# Designing a minibinder against 2-hydroxychromene-2-carboxylate isomerase

A proline sits in a surface loop of 2-hydroxychromene-2-carboxylate isomerase, just after a pair of phenylalanines. This loop of the Pseudomonadota enzyme, with the residues around it, was the site for a helical minibinder of 72 residues.

Target sequence: MSRVIDYFLAPHSPWTYLGHERFVAIAREAGATVRPIPIDLLKLFSVSGGLPLSQRPAQRQAYRLLELRRFSRHLGMPMHVEPTFFPVVPHAAARLIIAVDEADGAEAALRLTGALLRAVWEQQRDIADAATLTAILGEQALPAERLARSAADDIGARYDANTQRAIDASLFGAPSYVIDGELFWGQDRLDFVQRALAADRP

Starting binder: MLTPEERQERRERLAENLRTQVTYVKRIAAFQAQLANGGGLTPEERQELIDVIEIIIQNLARLKEEAARLAQ

Here is the predicted structure of the unmutated complex.
Amino acid sequence: MSRVIDYFLAPHSPWTYLGHERFVAIAREAGATVRPIPIDLLKLFSVSGGLPLSQRPAQRQAYRLLELRRFSRHLGMPMHVEPTFFPVVPHAAARLIIAVDEADGAEAALRLTGALLRAVWEQQRDIADAATLTAILGEQALPAERLARSAADDIGARYDANTQRAIDASLFGAPSYVIDGELFWGQDRLDFVQRALAADRP
Amino acid sequence: MLTPEERQERRERLAENLRTQVTYVKRIAAFQAQLANGGGLTPEERQELIDVIEIIIQNLARLKEEAARLAQ
């Protein structure tokens, strides 16, 4: 039986952006099944002691920018550290990933996730804008109808349930990877994720 | 002591910075109009827009400081 990885993500998160392609490659190389789980980061922060970005001390905000530049350079990833459309309300994009996962499967949902992250951090696009989301679906060869589906109440309920799963699993940020109940938080922990997948764990 | 390539890079960064500032001002105005019109927004949605505006204002301040450095 292949290993299963619960991948908790936010489609506007710069750390999810920095790690996404590497994580997908690690999972594919290991033959693991990935379950993409979009979550509401603001709700998660409210119950885990995290501060919204606007309320963090200036020292932490400056260090965040330093680290984004550092990882962008280290990883060779193109990135606008202060993109035109960030901050952005992420809920429509997150719901769209859930709708695509439901209808088209996890590989399609992961492909869409990468495209949404690149839209924010590489392409200066507004993932809160319906026309932009429709364009991204077309670029990924996915039906435009997924956008209407993503607006349905049951998709919203699944988004809320995903967020509650993250809270119940003691997560406090994204990206997070859960393998056999073991939590790994952050794109800079992917070496440990890879080692966990390589180990013959009981 | 900047090279011609370094001067050109600074000009391009400054131009991009200024375009981003313009967009941020437009986004603040659009969100403020949304809050003023009120209808159809839950209290959570209103608070989220307020939080977004606060971050954009903080980012604007940082962009203005960078633009001043790039213009020296």
């Amino acid at each position: 039986m292949s290993r299963v990885i619960d991948y908790f993500l936010a489609p506007h998160s710069p750390w999810t952006y920095l790690g996404h392609e590497r994580f997908v490659a690690i999972a594919r190389e290991a033959g693991a099944t990935v379950r993409p789980i979009p979550i509401d980061l603001l709700k998660l922060f409210s119950v885990s002691g995290g501060l919204p970005l606007s309320q963090r001390p200036a020292q932490r905000q400056a260090y965040r920018l330093l680290e984004l530049r550092r990882f962008s350079r280290h990883l060779g990833m193109p990135m606008h550290v202060e993109p035109t459309f960030f901050p952005v309300v992420p809920h429509a994009a997150a719901r769209l990933i859930i709708a695509v996962d439901e209808a088209d499967g996890a590989e399609a949902a992961l492909r869409l996730t990468g495209a949404l992250l690149r839209a924010v951090w590489e392409q200066q696009r507004d993932i809160a804008d319906a026309a932009t989301l429709t364009a991204i679906l077309g670029e990924q060869a996915l039906p435009a109808e997924r956008l209407a589906r993503s607006a349905a109440d049951d998709i919203g309920a699944r988004y809320d349930a995903n967020t509650q799963r993250a809270i119940d699993a003691s997560l406090f940020g994204a990206p997070s990877y859960v393998i056999d109940g073991e939590l790994f938080w952050g794109q800079d922990r992917l070496d440990f994720v890879q080692r966990a997948l390589a180990a013959d764990r009981p | 002591m900047l090279t011609p390539e370094e001067r050109q890079e600074r000009r391009e960064r400054l131009a991009e910075n200024l375009r981003t500032q313009v967009t941020y001002v437009k986004r603040i105005a659009a969100f403020q109009a949304q809050l003023a019109n009120g209808g159809g927004l839950t209290p959570e949605e209103r608070q989220e827009l307020i939080d977004v505006i606060e971050i954009i204002i903080q980012n604007l301040a940082r962009l203005k400081e960078e633009a001043a450095r790039l213009a020296q």

That proline is the target's Pro87. The binder's first helix initially lay along the loop at Thr84 and Phe85, while its second crossed Pro87 and reached Leu42, Ser54 and Glu82. All structures and effects described here came from computation, and none was measured in an experiment. Each round mutated the reference, meaning the best design so far.

## Round 1: Glu48→Gln

Glu48→Gln, in the binder's second helix, came out behind in the prediction. Both side chains rested against the target's Leu42, Val89 and His91 and hydrogen-bonded to His91, so the contacts did not explain the loss. The negative charge may suit the histidine better than a neutral amide does. Glu48 stayed.

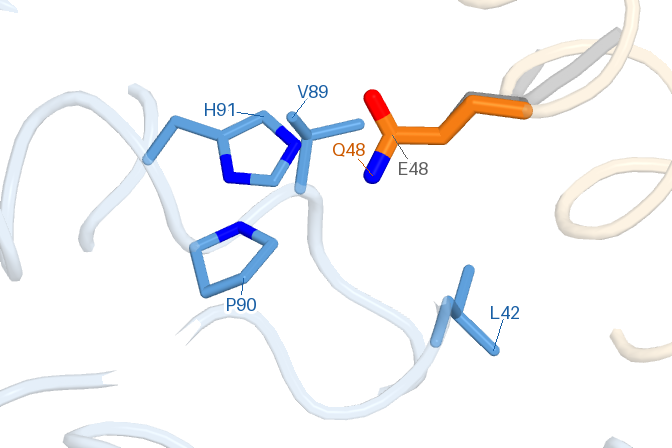
Glu48→Gln beside the target's Leu42, Val89, Pro90 and His91, with the old side chain gray, the new one orange and target residues blue. These views use one predicted model apiece and draw its polar contacts as dashes; the text counts only contacts that most of the models share.

## Round 2: Tyr24→Gln

With Tyr24→Gln in the first helix, predicted affinity was far lower. The tyrosine had leaned on the target's Thr84 and hydrogen-bonded to the backbone of Pro83 and Phe86. The variant could not be placed reliably, perhaps because glutamine is too short and flexible to do both jobs. The starting design remained the reference.

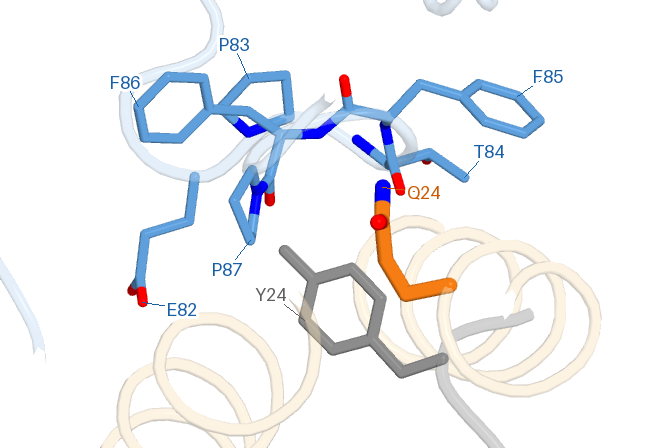
Tyr24→Gln, laid onto the earlier design's pose, with target residues Glu82 through Pro87.

## Round 3: Glu44→Asp

Glu44→Asp left the modelled interaction essentially unchanged. Neither acid at this second-helix position made lasting contact with the target, which probably left the shortening little to affect. Glu44 was retained.

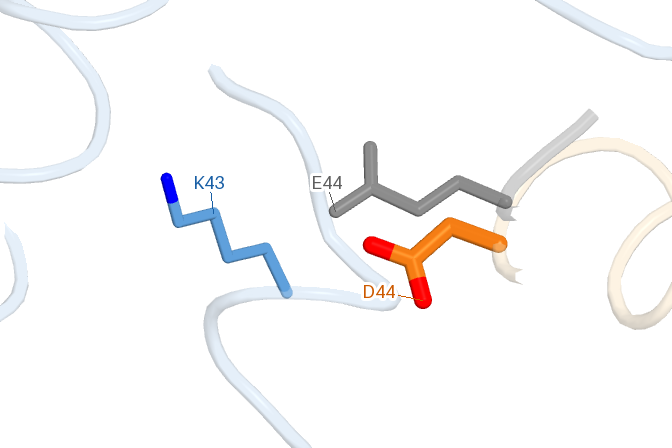
Glu44→Asp near the target's Lys43.

## Round 4: Ile55→Thr

The binder with Ile55→Thr scored above the reference. In the second helix, isoleucine had touched the target's Leu53, Ser54 and Pro87, whereas threonine touched only Leu53 and Pro87. No new contact accounted for the gain, though a smaller, more polar side chain may fit more comfortably next to the serine. Thr55 was carried forward.

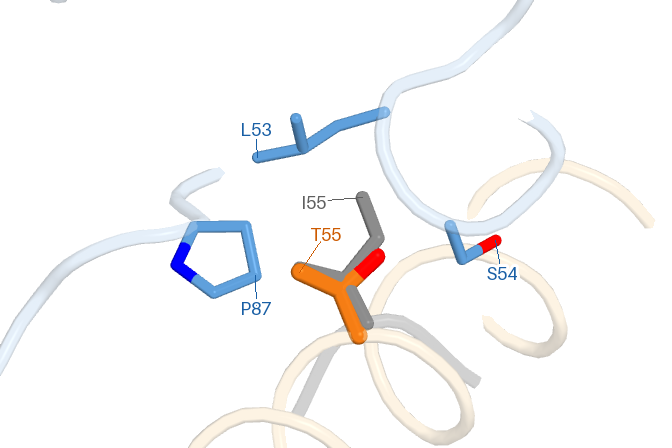
Ile55→Thr with the target's Leu53, Ser54 and Pro87.

## Round 5: Asp51→Leu

The modelled interaction got stronger with Asp51→Leu, a helical turn from Thr55. Aspartate had only grazed the target's Leu42, Pro52, Ser54 and Gln55, while leucine settled against Leu42, Pro52 and Gln55. Covering this largely nonpolar patch with hydrocarbon probably costs less than pulling water away from a charged group. Leu51 joined the reference.

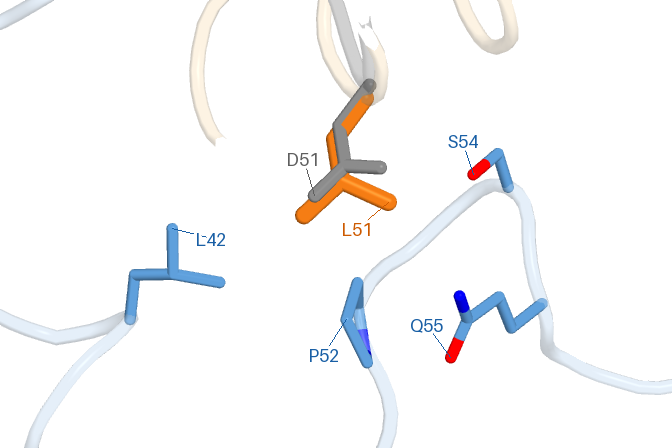
Asp51→Leu with the target's Leu42, Pro52, Ser54 and Gln55.

## Round 6: Tyr24→Trp + Gln34→Lys + Glu48→Gln + Val52→Phe

Tyr24→Trp + Gln34→Lys + Glu48→Gln + Val52→Phe was predicted to bind much more weakly. In the reference, Tyr24 bonded to the target's Pro83 backbone, Glu48 bonded to His91, Val52 lay against Pro87, and Gln34 had no stable partner.

No trustworthy binding arrangement emerged for the variant. Tryptophan and phenylalanine may have crowded the loop, and Gln48 had already scored lower alone, but the blame could not be divided. All four mutations were dropped.

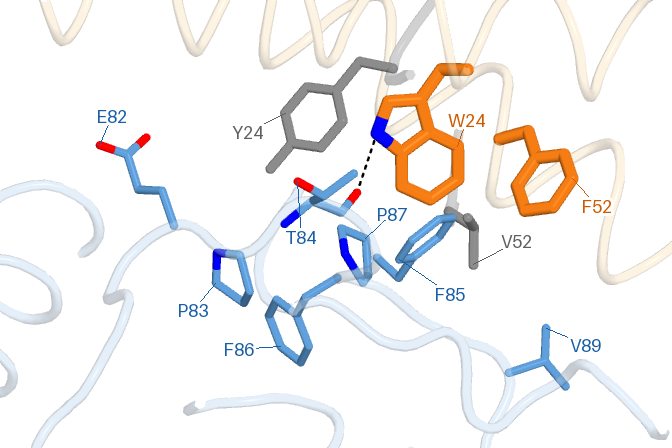
Tyr24→Trp and Val52→Phe with target residues Glu82 through Pro87 and Val89.

## Round 7: Asn59→Lys

Predicted affinity was lower after Asn59→Lys in the second helix. Asparagine had just brushed the target's Glu82, Phe86 and Pro87. Lysine lay along Glu82 and hydrogen-bonded to the backbone of Pro83 and Phe86, but the binder's Glu16 lost its bond to the target's His80.

That loss, or the cost of confining a flexible, charged side chain, may have outweighed the new bonds. Asn59 stayed.

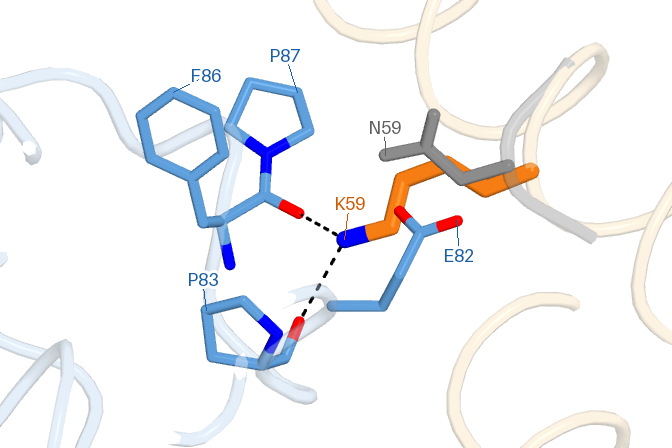
Asn59→Lys with the target's Glu82, Pro83, Phe86 and Pro87.

## Round 8: Arg10→Asn + Tyr24→Ala + Gln34→Lys + Asn59→Lys

The combination Arg10→Asn + Tyr24→Ala + Gln34→Lys + Asn59→Lys came out far behind in the prediction. Its position on the target was too uncertain to read contacts from. Arg10 and Gln34 had made no persistent contact, and Lys59 had already been unfavorable alone. Alanine removed the ring and hydroxyl of Tyr24, a plausible cause given round 2, though not isolated here. The reference was unchanged.

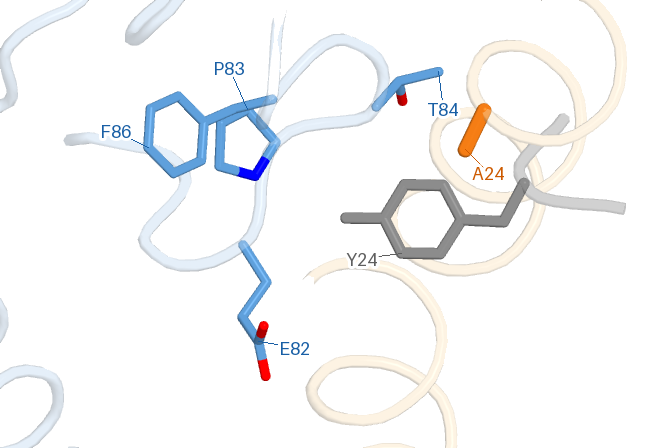
Tyr24→Ala, laid onto the earlier design's pose, with the target's Glu82, Pro83, Thr84 and Phe86.

## Round 9: Thr23→Val

Thr23→Val scored level with the reference. These similarly shaped side chains both sat against the target's Thr84 and Phe85, suggesting that this first-helix position contributes through shape more than through its hydroxyl. Thr23 was kept.

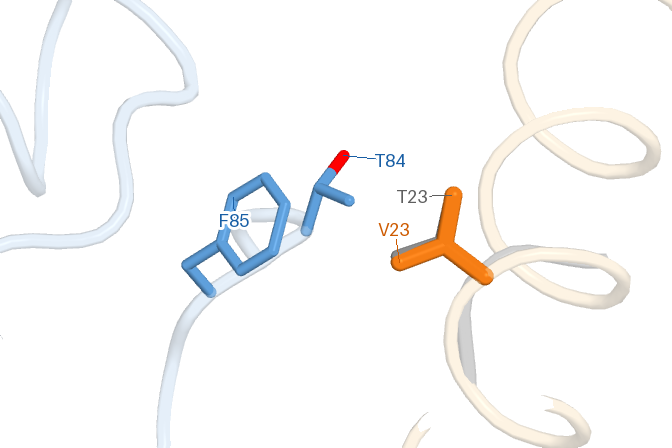
Thr23→Val with the target's Thr84 and Phe85.

## Round 10: Ile56→Ala

Predicted affinity held steady with Ile56→Ala in the second helix. Alanine still touched the target's Pro87. Meanwhile, the binder's Thr20 came to rest on Thr84 and its Asn59 bonded to the Phe86 backbone, which may have offset the lost bulk. Ile56 remained.

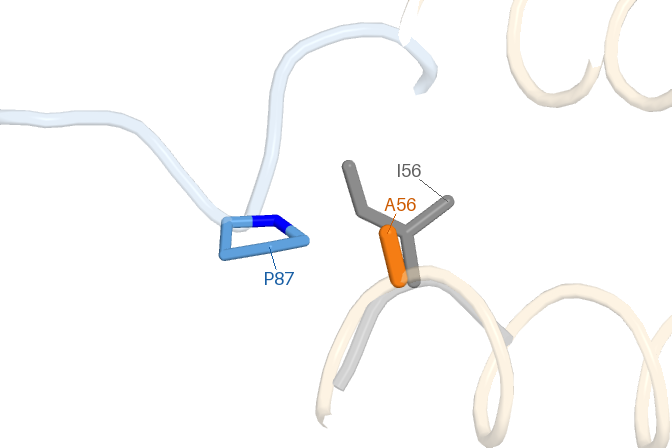
Ile56→Ala with the target's Pro87.

## Round 11: Ala30→Gly

Ala30→Gly made no appreciable difference to the prediction. Neither residue at this first-helix position engaged the target. Glycine generally makes helices less stable, but no penalty was apparent here, and the reference kept its alanine.

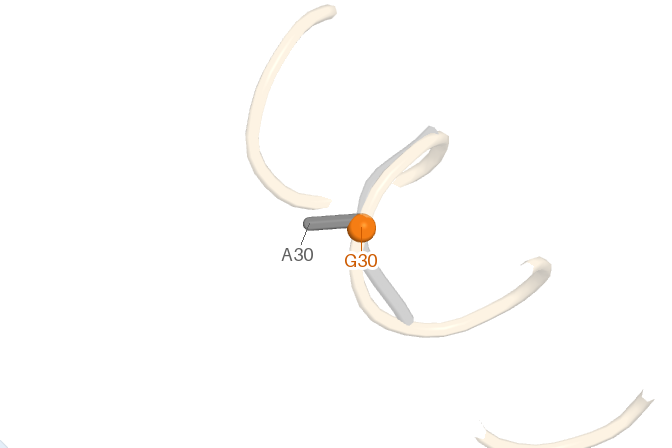
Ala30→Gly, with no target residue close enough to be drawn.

## Round 12: Met1→Gly + Glu16→Tyr + Ala30→Gly + Val52→Leu

Met1→Gly + Glu16→Tyr + Ala30→Gly + Val52→Leu was predicted to bind more tightly. In the first helix, Glu16 had hydrogen-bonded to the target's His80 and Gln124. Tyrosine lay against both, kept a bond to Gln124, and added bonds to the backbone of Glu82 and Thr84. Leu52 extended valine's contact with Pro87 to Val88, while positions 1 and 30 remained out of contact.

Elsewhere, the binder's Asn59 and Leu63 closed in on Glu82, with Asn59 hydrogen-bonding to it, and Arg27 lost its bond to the Thr84 backbone. Tyr16 looked the likeliest contributor, although it was not tested alone. All four mutations were carried forward.

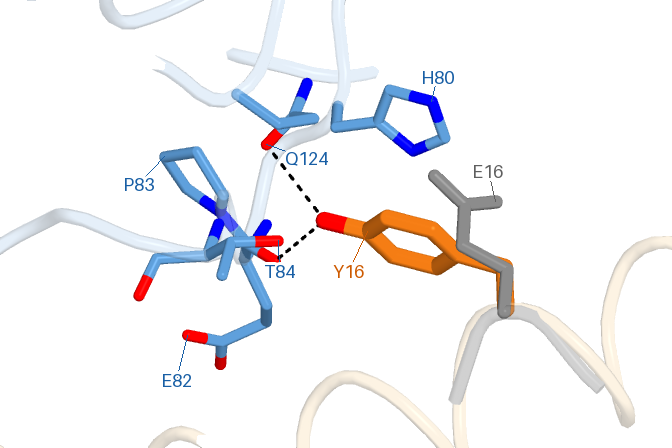
Glu16→Tyr with the target's His80, Glu82, Pro83, Thr84 and Gln124.

## Round 13: Leu52→Val

Reversing one of those mutations, Leu52→Val, gave about the same predicted affinity. Valine gave up the target's Val88 but still met Pro87. Leucine's extra reach therefore seemed unnecessary for the previous gain, though the reference retained Leu52.

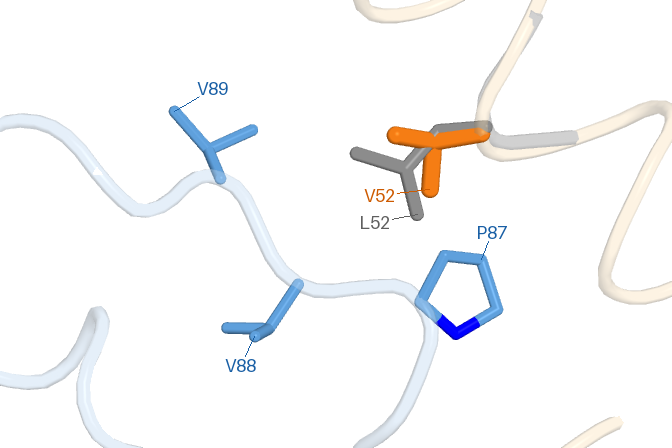
Leu52→Val with the target's Pro87, Val88 and Val89.

## Round 14: Tyr24→Phe

The modelled interaction got far weaker with Tyr24→Phe, and no dependable placement was found. Tyrosine had rested on the target's Thr84 and bonded to the Pro83 backbone, and phenylalanine lacks only its hydroxyl. Together with the glutamine result, this suggested that the site needs a hydrogen-bonding group held at the tip of a rigid ring. Tyr24 stayed.

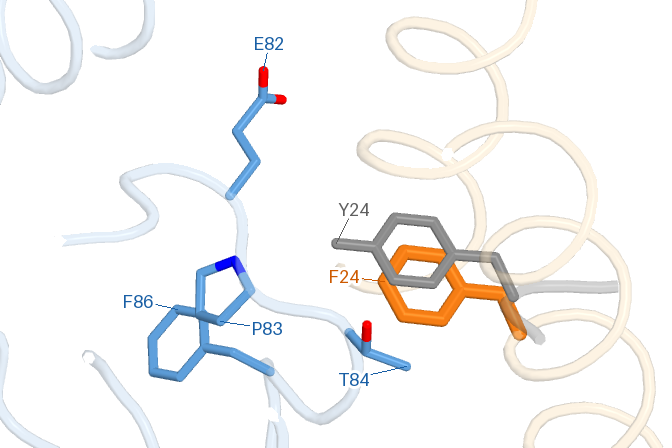
Tyr24→Phe with the target's Glu82, Pro83, Thr84 and Phe86.

## Round 15: Leu51→Phe

Leu51→Phe came out even in the prediction. The ring covered the same target residues, Leu42, Pro52 and Gln55, and the binder's Glu54 gained a hydrogen bond to Gln55. The patch appeared to accept either hydrophobic side chain, and Leu51 was kept.

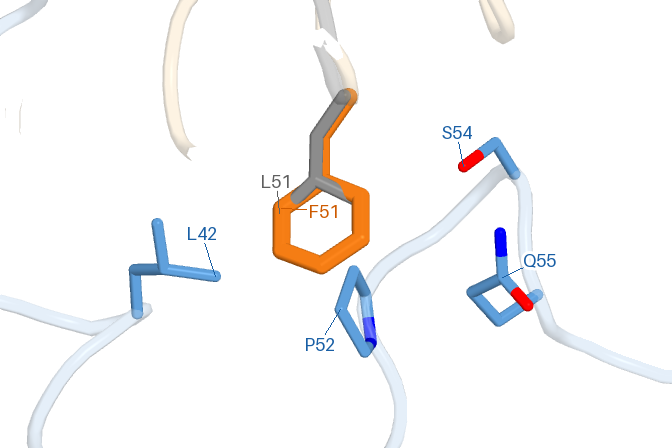
Leu51→Phe with the target's Leu42, Pro52, Ser54 and Gln55.

## What this target wants

The best design came from round 12 and scored far above the start, with a confidently predicted interface. It carried Met1→Gly + Glu16→Tyr + Ala30→Gly + Asp51→Leu + Val52→Leu + Ile55→Thr.

Final binder: GLTPEERQERRERLAYNLRTQVTYVKRIAGFQAQLANGGGLTPEERQELILLIETIIQNLARLKEEAARLAQ

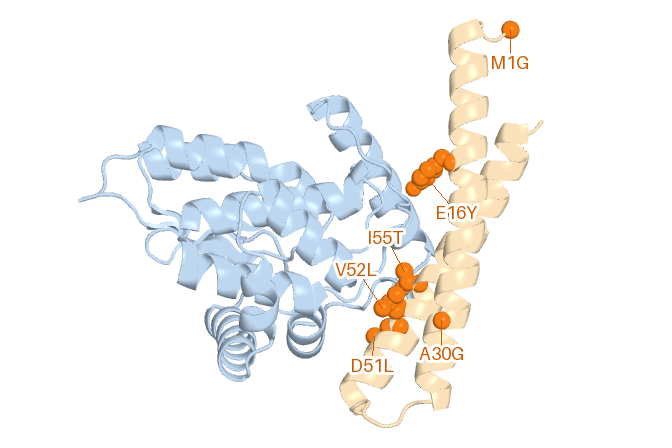
The final complex, with the target pale blue, the binder pale orange and side chains that differ from the start as orange spheres.

On the binder's first helix, the predictions favor tyrosine at position 24, bonded to the target's Pro83 backbone, and probably another at 16, beside His80 and Gln124. Threonine or valine serves at 23. On the second helix, they favor glutamate at 48 by His91, leucine or phenylalanine at 51 against Leu42 and Pro52, and threonine over isoleucine at 55. Around Pro87, modest nonpolar side chains suffice at 52 and 56.

The binder's Arg27, Gln58 and Arg62 also held the modelled interface, the last through a salt bridge to the target's Glu82, but they were never varied. The predictions argue against glutamine at 48, aspartate at 51, lysine at 59 and, most strongly, replacing Tyr24, even with phenylalanine.